Substitutions in a nanobody designed against a calponin-homology domain

The starting design is a 118-residue nanobody (VHH) that sits against helices and an adjoining loop of its target, a calponin-homology (CH) domain-containing protein from Bilateria. All structures and binding effects described here are computed predictions, not measurements.

Target sequence: MTLGMIWTIILRFAIQDISVEETSAKEGLLLWCQRKTAPYRNVNVQNFHTSWKDGLALCALIHRHRPDLIDYAKLRKDDPIGNLNTAFEVAEKYLDIPKMLDAEDIVNTPKPDEKAIMTYVSCFYHAFAGAELTSTR

Starting nanobody: QVQLVESGGGLVQPGGSLRLSCVASGFPVSLAMMNWFRQAPGKEREFVAGVLGILGLTYYADSVKGRFTVSRDDAKNTVYLQMNSLKPEDTGVYYCKRSIYYGYPSLWGQGTQVTVSS

Computed backbone of the complex, before any changes:
Amino acid sequence: MTLGMIWTIILRFAIQDISVEETSAKEGLLLWCQRKTAPYRNVNVQNFHTSWKDGLALCALIHRHRPDLIDYAKLRKDDPIGNLNTAFEVAEKYLDIPKMLDAEDIVNTPKPDEKAIMTYVSCFYHAFAGAELTSTR
Amino acid sequence: QVQLVESGGGLVQPGGSLRLSCVASGFPVSLAMMNWFRQAPGKEREFVAGVLGILGLTYYADSVKGRFTVSRDDAKNTVYLQMNSLKPEDTGVYYCKRSIYYGYPSLWGQGTQVTVSS
Repeated sequence: MTLGMIWTIILRFAIQDISVEETSAKEGLLLWCQRKTAPYRNVNVQNFHTSWKDGLALCALIHRHRPDLIDYAKLRKDDPIGNLNTAFEVAEKYLDIPKMLDAEDIVNTPKPDEKAIMTYVSCFYHAFAGAELTSTR
Repeated sequence: QVQLVESGGGLVQPGGSLRLSCVASGFPVSLAMMNWFRQAPGKEREFVAGVLGILGLTYYADSVKGRFTVSRDDAKNTVYLQMNSLKPEDTGVYYCKRSIYYGYPSLWGQGTQVTVSS
């Protein structure tokens, strides 16, 4: 079973207004991230490494689905450690996503580990896709 | 009934191994985020390892990386934690947890005791 088939199935259940084509799991997750963060002008997700270093993409994913959990308007691009830790704390407490990344490591690594970031972002997809399927906001 | 039942804990000497099992009922583990947590006496529960959904992506706390392996048998609806090179600081009650699942609240097992002592 290919990764593309698995992510196509997952995306179909969670994102009904996206054209469902057979795409790789990585490309499908990236498209989902881009779509969900599209309203956020300071967020431009292009990959699963450098695009996530300032923490705003993670905060935007959370705010898009749970605007009550993050005061996004007060976040600043020049505080990447603060932004990342805000996302990590909120995800752990409210979304049951364990802390598996270190903000200092992400900020201090020129190209953070793509597999680690993709794994962590997949946890958000799972959390939010499930909520969208069982309840509407 | 939706539940998680852990087993496989026990008393082991440092350097030994144990394999924990978590049998899930009422939902497929293959669609869930399944995590292991542990709690030492007087401390808060801490994340140990987990496995995510259809892709079976695994992730670990730094303190156990390279020593512990999480795995899953979808046919038995069971999650495993293989613990190798055990240390006294690994002592605690080990809990299986399903994170929030399709809008349903998180679910904890009752726990299984692991004691590592010489």

Numbering is sequential along each chain, not by an antibody scheme. The nanobody's CDR3 gathers around target Asp96: Lys97 forms a salt bridge with it, Ser99 hydrogen-bonds to its backbone, and Ile100 bonds to it through its own backbone. Farther along CDR3, Tyr102 rests on target Gly130 and Leu133. In CDR2, Leu52 lies against target Ser122, Cys123 and His126, and Tyr59 against Met100 and Thr119. CDR1 contributes Met33, which meets target Cys123, and a backbone hydrogen bond from Leu31 to target His126. Framework Phe47 covers target Pro98. Each candidate is made from and compared with the template, the best design up to that point.

The predicted effect of I54Y, in CDR2, is negative. Ile54 has no stable contact with the target, and with tyrosine the complex cannot be modelled confidently. No lost contact explains this, though the larger ring may be hard to accommodate.

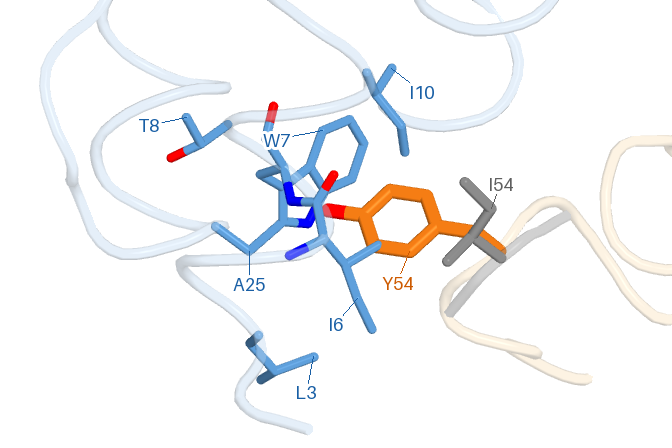
I54Y, with the variant laid onto the earlier pose near target Leu3, Ile6, Trp7 and Ile10, showing the old side chain in gray, the new one in orange and target residues in blue. These views use one predicted model apiece and draw its polar contacts as dashes; the text counts only contacts that most of the models share.

A32L, in CDR1, is computed to be favorable and becomes the template. Leucine, like alanine, only grazes target His126, but the nanobody repositions and its Tyr101 now lies against that histidine. The benefit may therefore be indirect, with the larger side chain encouraging a pose that brings two rings together.

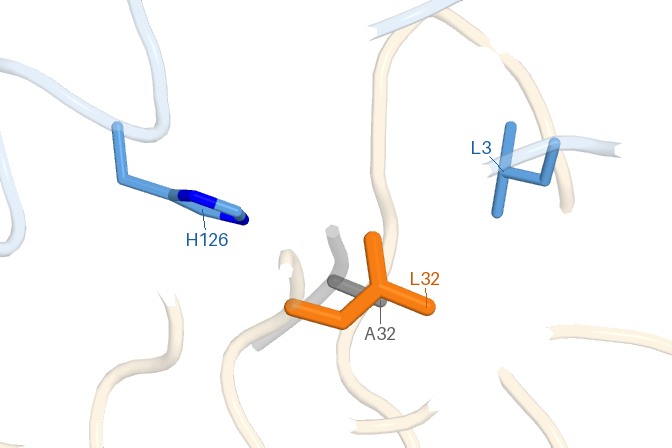
A32L beside target Leu3 and His126.

Predicted affinity is much lower with Y59F. This CDR2 tyrosine rests on target Met100 and Thr119, and removing only its hydroxyl leaves no reliable pose. The hydroxyl appears to matter, although the packing contacts do not show why.

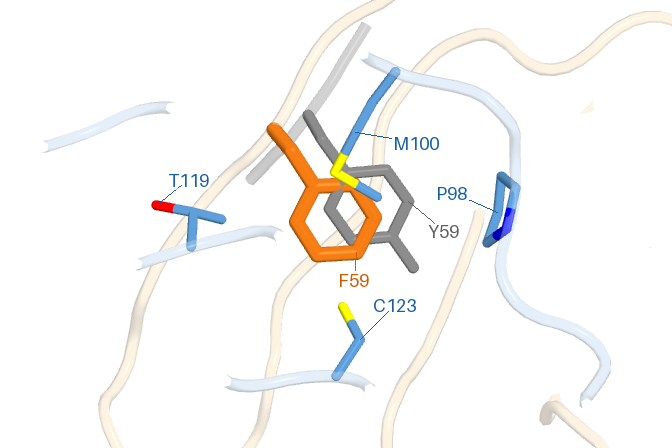
Y59F with target Pro98, Met100, Thr119 and Cys123.

For L52F, the predicted effect is strongly negative. The nanobody's Leu52 fits against Ser122, Cys123 and His126 on a target helix, whereas the phenylalanine candidate has no convincing placement. A rigid ring is probably too bulky for this spot, even though it is also hydrophobic.

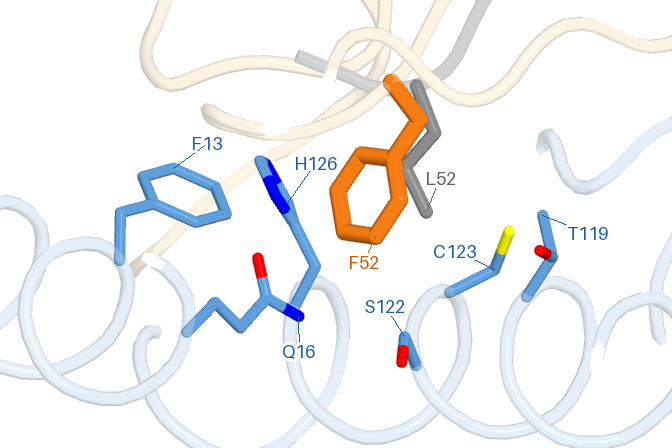
L52F among target Thr119, Ser122, Cys123 and His126.

L57H lowers predicted affinity. In the template, Leu57 of CDR2 leans on target Thr119; with histidine, the pose becomes uncertain. The flat imidazole may be less able than an aliphatic chain to settle against the threonine.

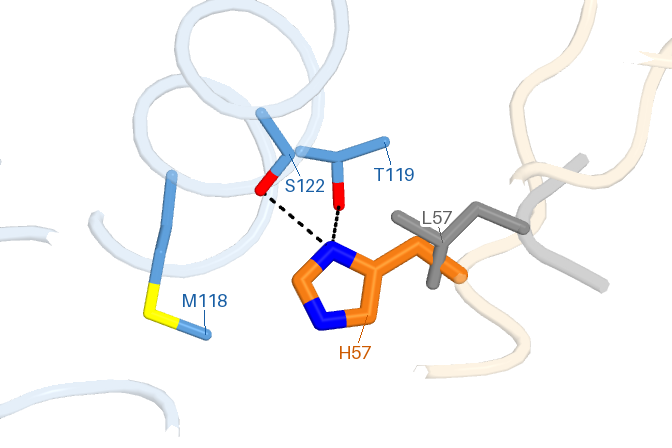
L57H near target Met118, Thr119 and Ser122.

With Y102H, the predicted effect is positive, and the candidate is adopted as the template. The nanobody's Tyr102 by now lies on target Gly130, Ala131 and Thr134. In a shifted pose, histidine keeps the packing on Gly130 and Ala131 and adds hydrogen bonds to the backbone of both. These small residues leave the main chain accessible, which plausibly suits a compact ring carrying polar nitrogens.

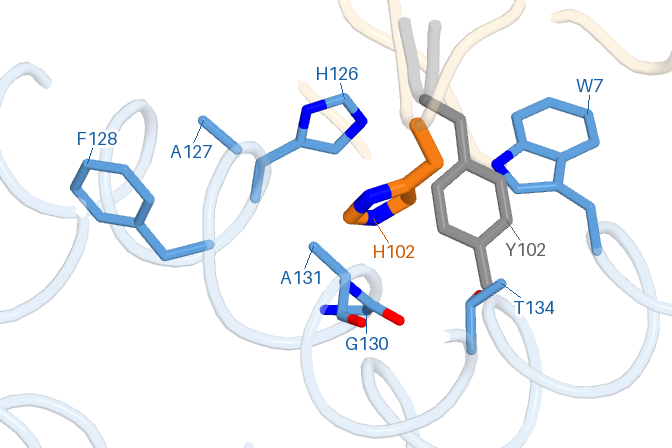
Y102H with target Gly130, Ala131 and Thr134.

H102L is computed to be unfavorable, so histidine stays. Leucine still touches target Gly130 but gives up the packing on Ala131 and the backbone hydrogen bonds, which its side chain cannot form. Hydrophobic contact alone seems insufficient here.

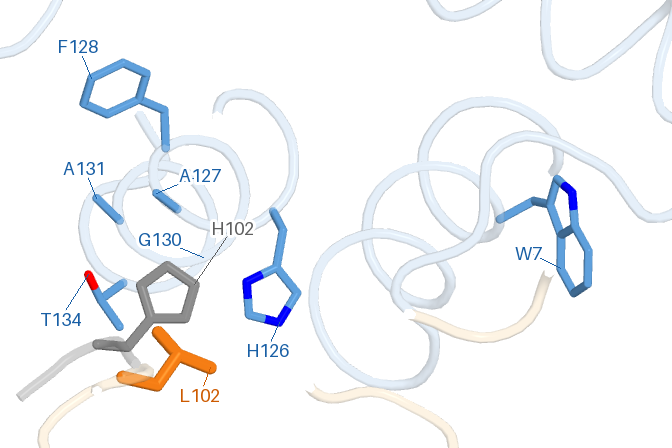
H102L with target Ala127, Gly130 and Ala131.

S99R has a large negative predicted effect. The nanobody's Ser99 nestles against target Asp96 and bonds to its backbone, while arginine yields no dependable complex. Its charge complements the aspartate, but there is probably no room for so long a side chain.

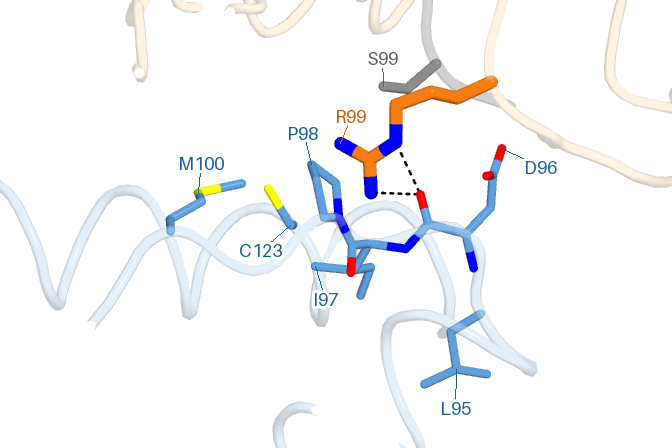
S99R near target Leu95, Asp96, Ile97 and Pro98.

Predicted affinity is essentially unchanged by L57Q, and the template keeps leucine. Glutamine trades the packing on target Thr119 for a hydrogen bond to target Ser122. The two interactions may be of similar worth, suggesting that a flexible polar side chain can serve here if it finds a partner.

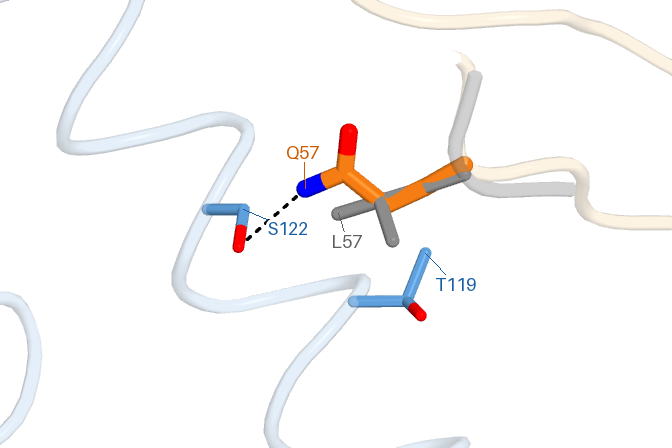
L57Q beside target Thr119 and Ser122.

I54T raises predicted affinity and is carried forward. Neither isoleucine nor threonine holds a lasting contact with the target, and the nanobody's His102 even loses its hydrogen bond to target Gly130, so the contacts do not account for the gain. Given the tyrosine result, a small polar residue may simply suit this part of CDR2 better than a bulky one.

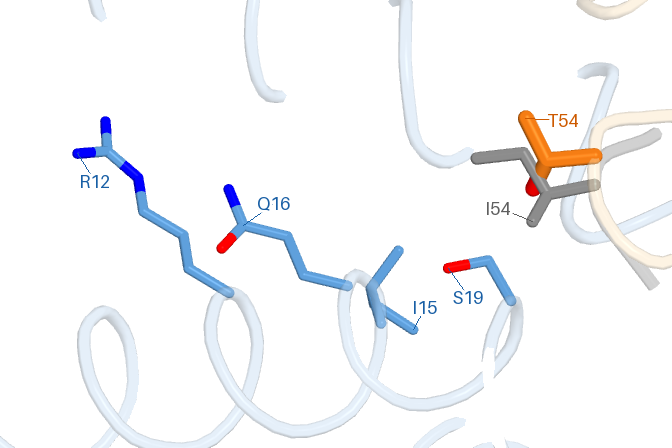
I54T with target Arg12, Ile15, Gln16 and Ser19.

L57G is computed to be highly unfavorable. Glycine gives up the contact with target Thr119, offers nothing in exchange, and the pose moves. Since glutamine is tolerated, the likely problem is the absence of any side chain to engage the helix, perhaps compounded by a looser backbone.

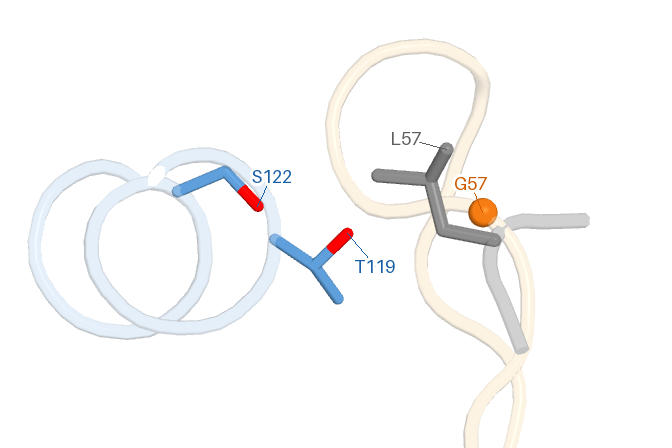
L57G beside target Thr119 and Ser122.

The predicted effect of I100S is neutral, and it is not retained. The nanobody's backbone hydrogen bond to target Asp96 survives, and serine replaces the isoleucine's packing with a further hydrogen bond to that residue. The main-chain interaction may be what counts most, with either side chain making a comparable addition.

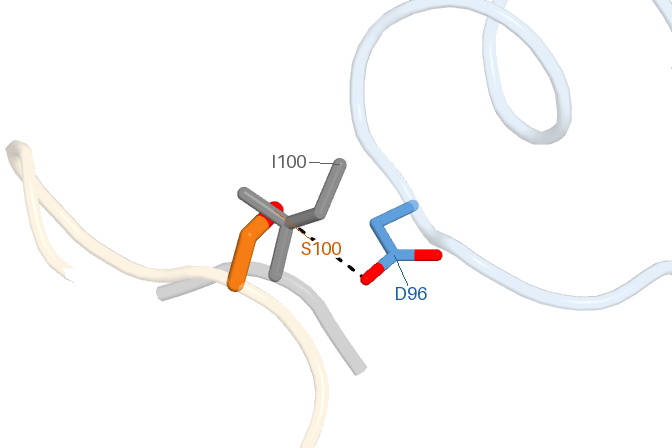
I100S next to target Asp96.

Y59W sharply lowers predicted affinity. Where the nanobody's tyrosine lies on target Met100 and Thr119, tryptophan gives no trustworthy arrangement. Both aromatic alternatives have now fared poorly, suggesting that the site depends on tyrosine's particular combination of ring size and hydroxyl.

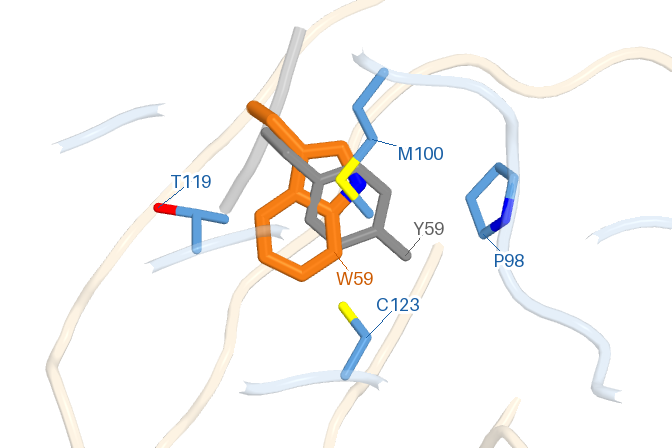
Y59W with target Pro98, Met100, Thr119 and Cys123.

For S99N, the computed effect is unfavorable. Asparagine preserves both the packing on target Asp96 and the bond to its backbone, and the nanobody's His102 regains its bond to target Gly130. The contacts thus do not explain the decline, but the pose shifts, perhaps to make room for the larger amide.

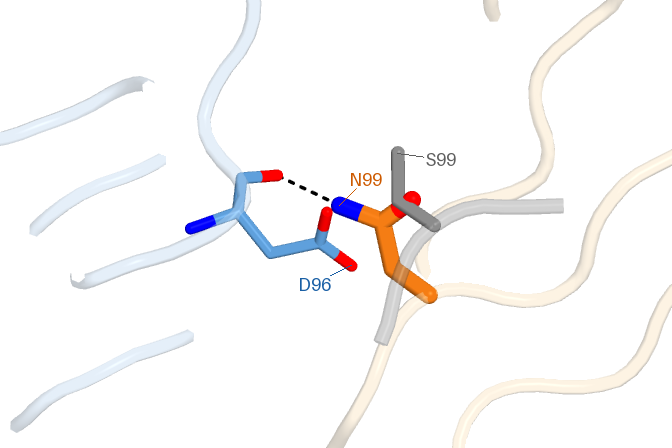
S99N next to target Asp96.

S30R, in CDR1, leaves predicted affinity about where it was and is not kept. Neither side chain engages the target persistently. The neighboring Leu31 recovers the backbone hydrogen bond to target His126 seen in the starting design, with no evident net benefit.

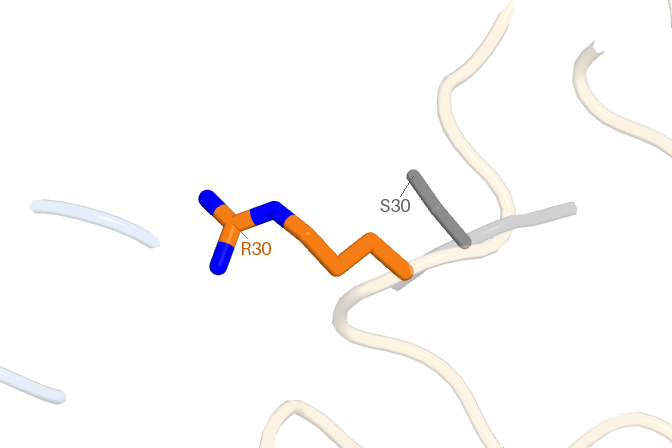
S30R, with no target residue close enough to be drawn.

Predicted affinity falls steeply with S99D. The serine's bond to the backbone of target Asp96 gives way to a complex with no well-defined pose. Aspartate would place a negative charge beside that acidic residue, and it cannot ordinarily donate a hydrogen bond as serine does, so both features probably count against it.

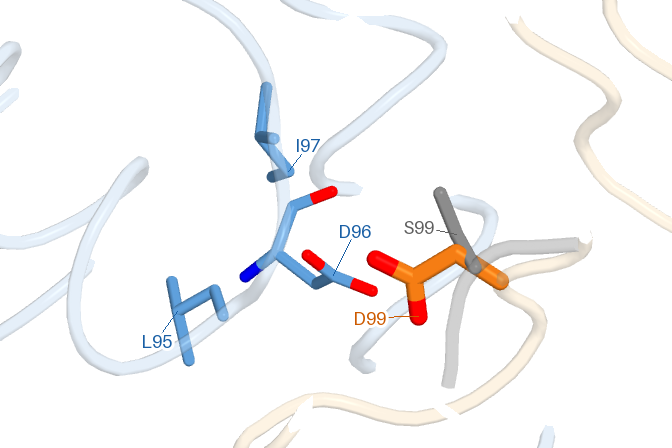
S99D, with the variant laid onto the earlier pose near target Leu95, Asp96 and Ile97.

The predicted effect of L55N, in CDR2, is markedly negative. Leu55 only brushes target Ala25; asparagine has no sustained contact, and the nanobody shifts. So light a contact hardly explains the size of the loss, and the leucine may also help to shape its loop.

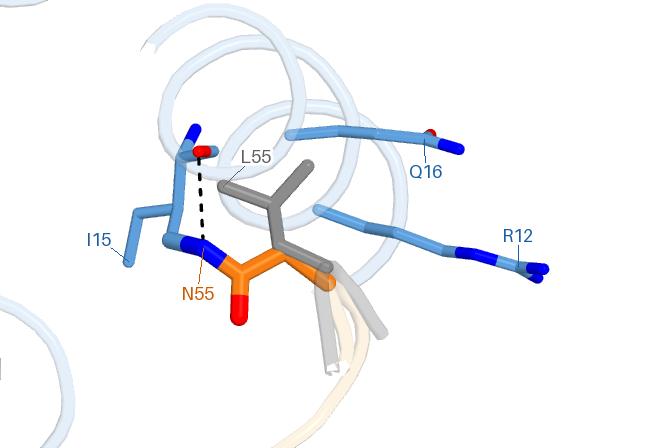
L55N, with the old binder laid onto the new pose near target Arg12, Ile15 and Gln16.

S99V is computed to be strongly unfavorable. Valine still lies against target Asp96 but has no hydroxyl to bond to its backbone. The pose changes, and the nanobody's His102 exchanges its bond to target Ala131 for packing and a hydrogen bond with Thr134. Taken with arginine, asparagine and aspartate, this suggests that position 99 needs both small size and a hydrogen-bond donor.

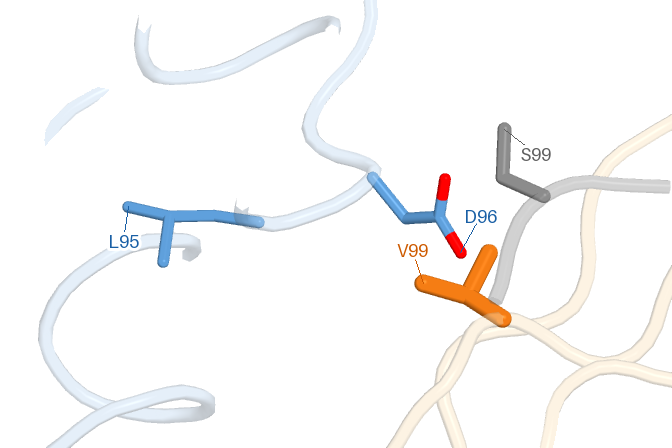
S99V beside target Leu95 and Asp96.

The best design overall is A32L/I54T/Y102H. Its predicted affinity is much higher than that of the starting design, and its interface is modelled with moderate confidence.

Final nanobody: QVQLVESGGGLVQPGGSLRLSCVASGFPVSLLMMNWFRQAPGKEREFVAGVLGTLGLTYYADSVKGRFTVSRDDAKNTVYLQMNSLKPEDTGVYYCKRSIYHGYPSLWGQGTQVTVSS

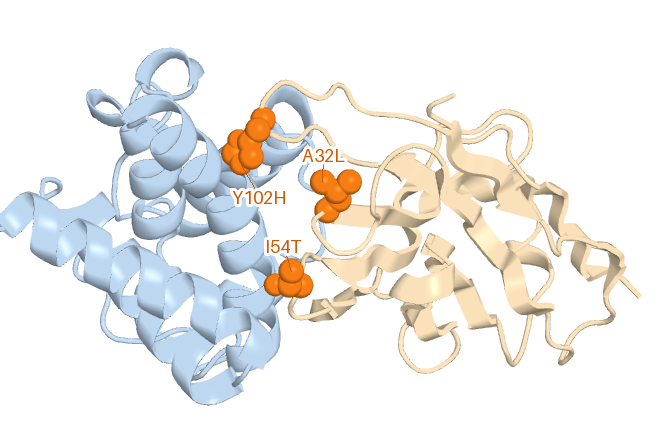
The final complex, with the target in pale blue, the nanobody in pale orange and the side chains changed by A32L/I54T/Y102H as orange spheres.

The predictions favor a binder that surrounds target Asp96 with a salt bridge from Lys97, a small hydroxyl side chain at position 99 and a backbone hydrogen bond from position 100, where isoleucine and serine both serve. Nearby, binder Met33 covers target Ile97, Pro98 and Cys123, and Phe47 adds to the packing on Pro98, although neither these two nor Lys97 is varied here. Along the target helix, the favored binder residues are Tyr59 against Thr119 and the loop's Met100, Leu52 against Ser122, Cys123 and His126, and leucine or glutamine at position 57. Leucine at position 32 accompanies the packing of Tyr101 on target His126, and histidine at position 102 reaches the backbone of target Ala131. At the margin, the models prefer threonine at binder position 54 and leucine at 55.

They disfavor aromatic rings at binder positions 52, 54 and 57, glycine at 57, asparagine at 55, other aromatics in place of Tyr59, leucine in place of His102, and larger, charged or nonpolar replacements for Ser99. Binder Asp62 remains close to the like-charged target Asp105, a possible repulsion that none of these candidates tests.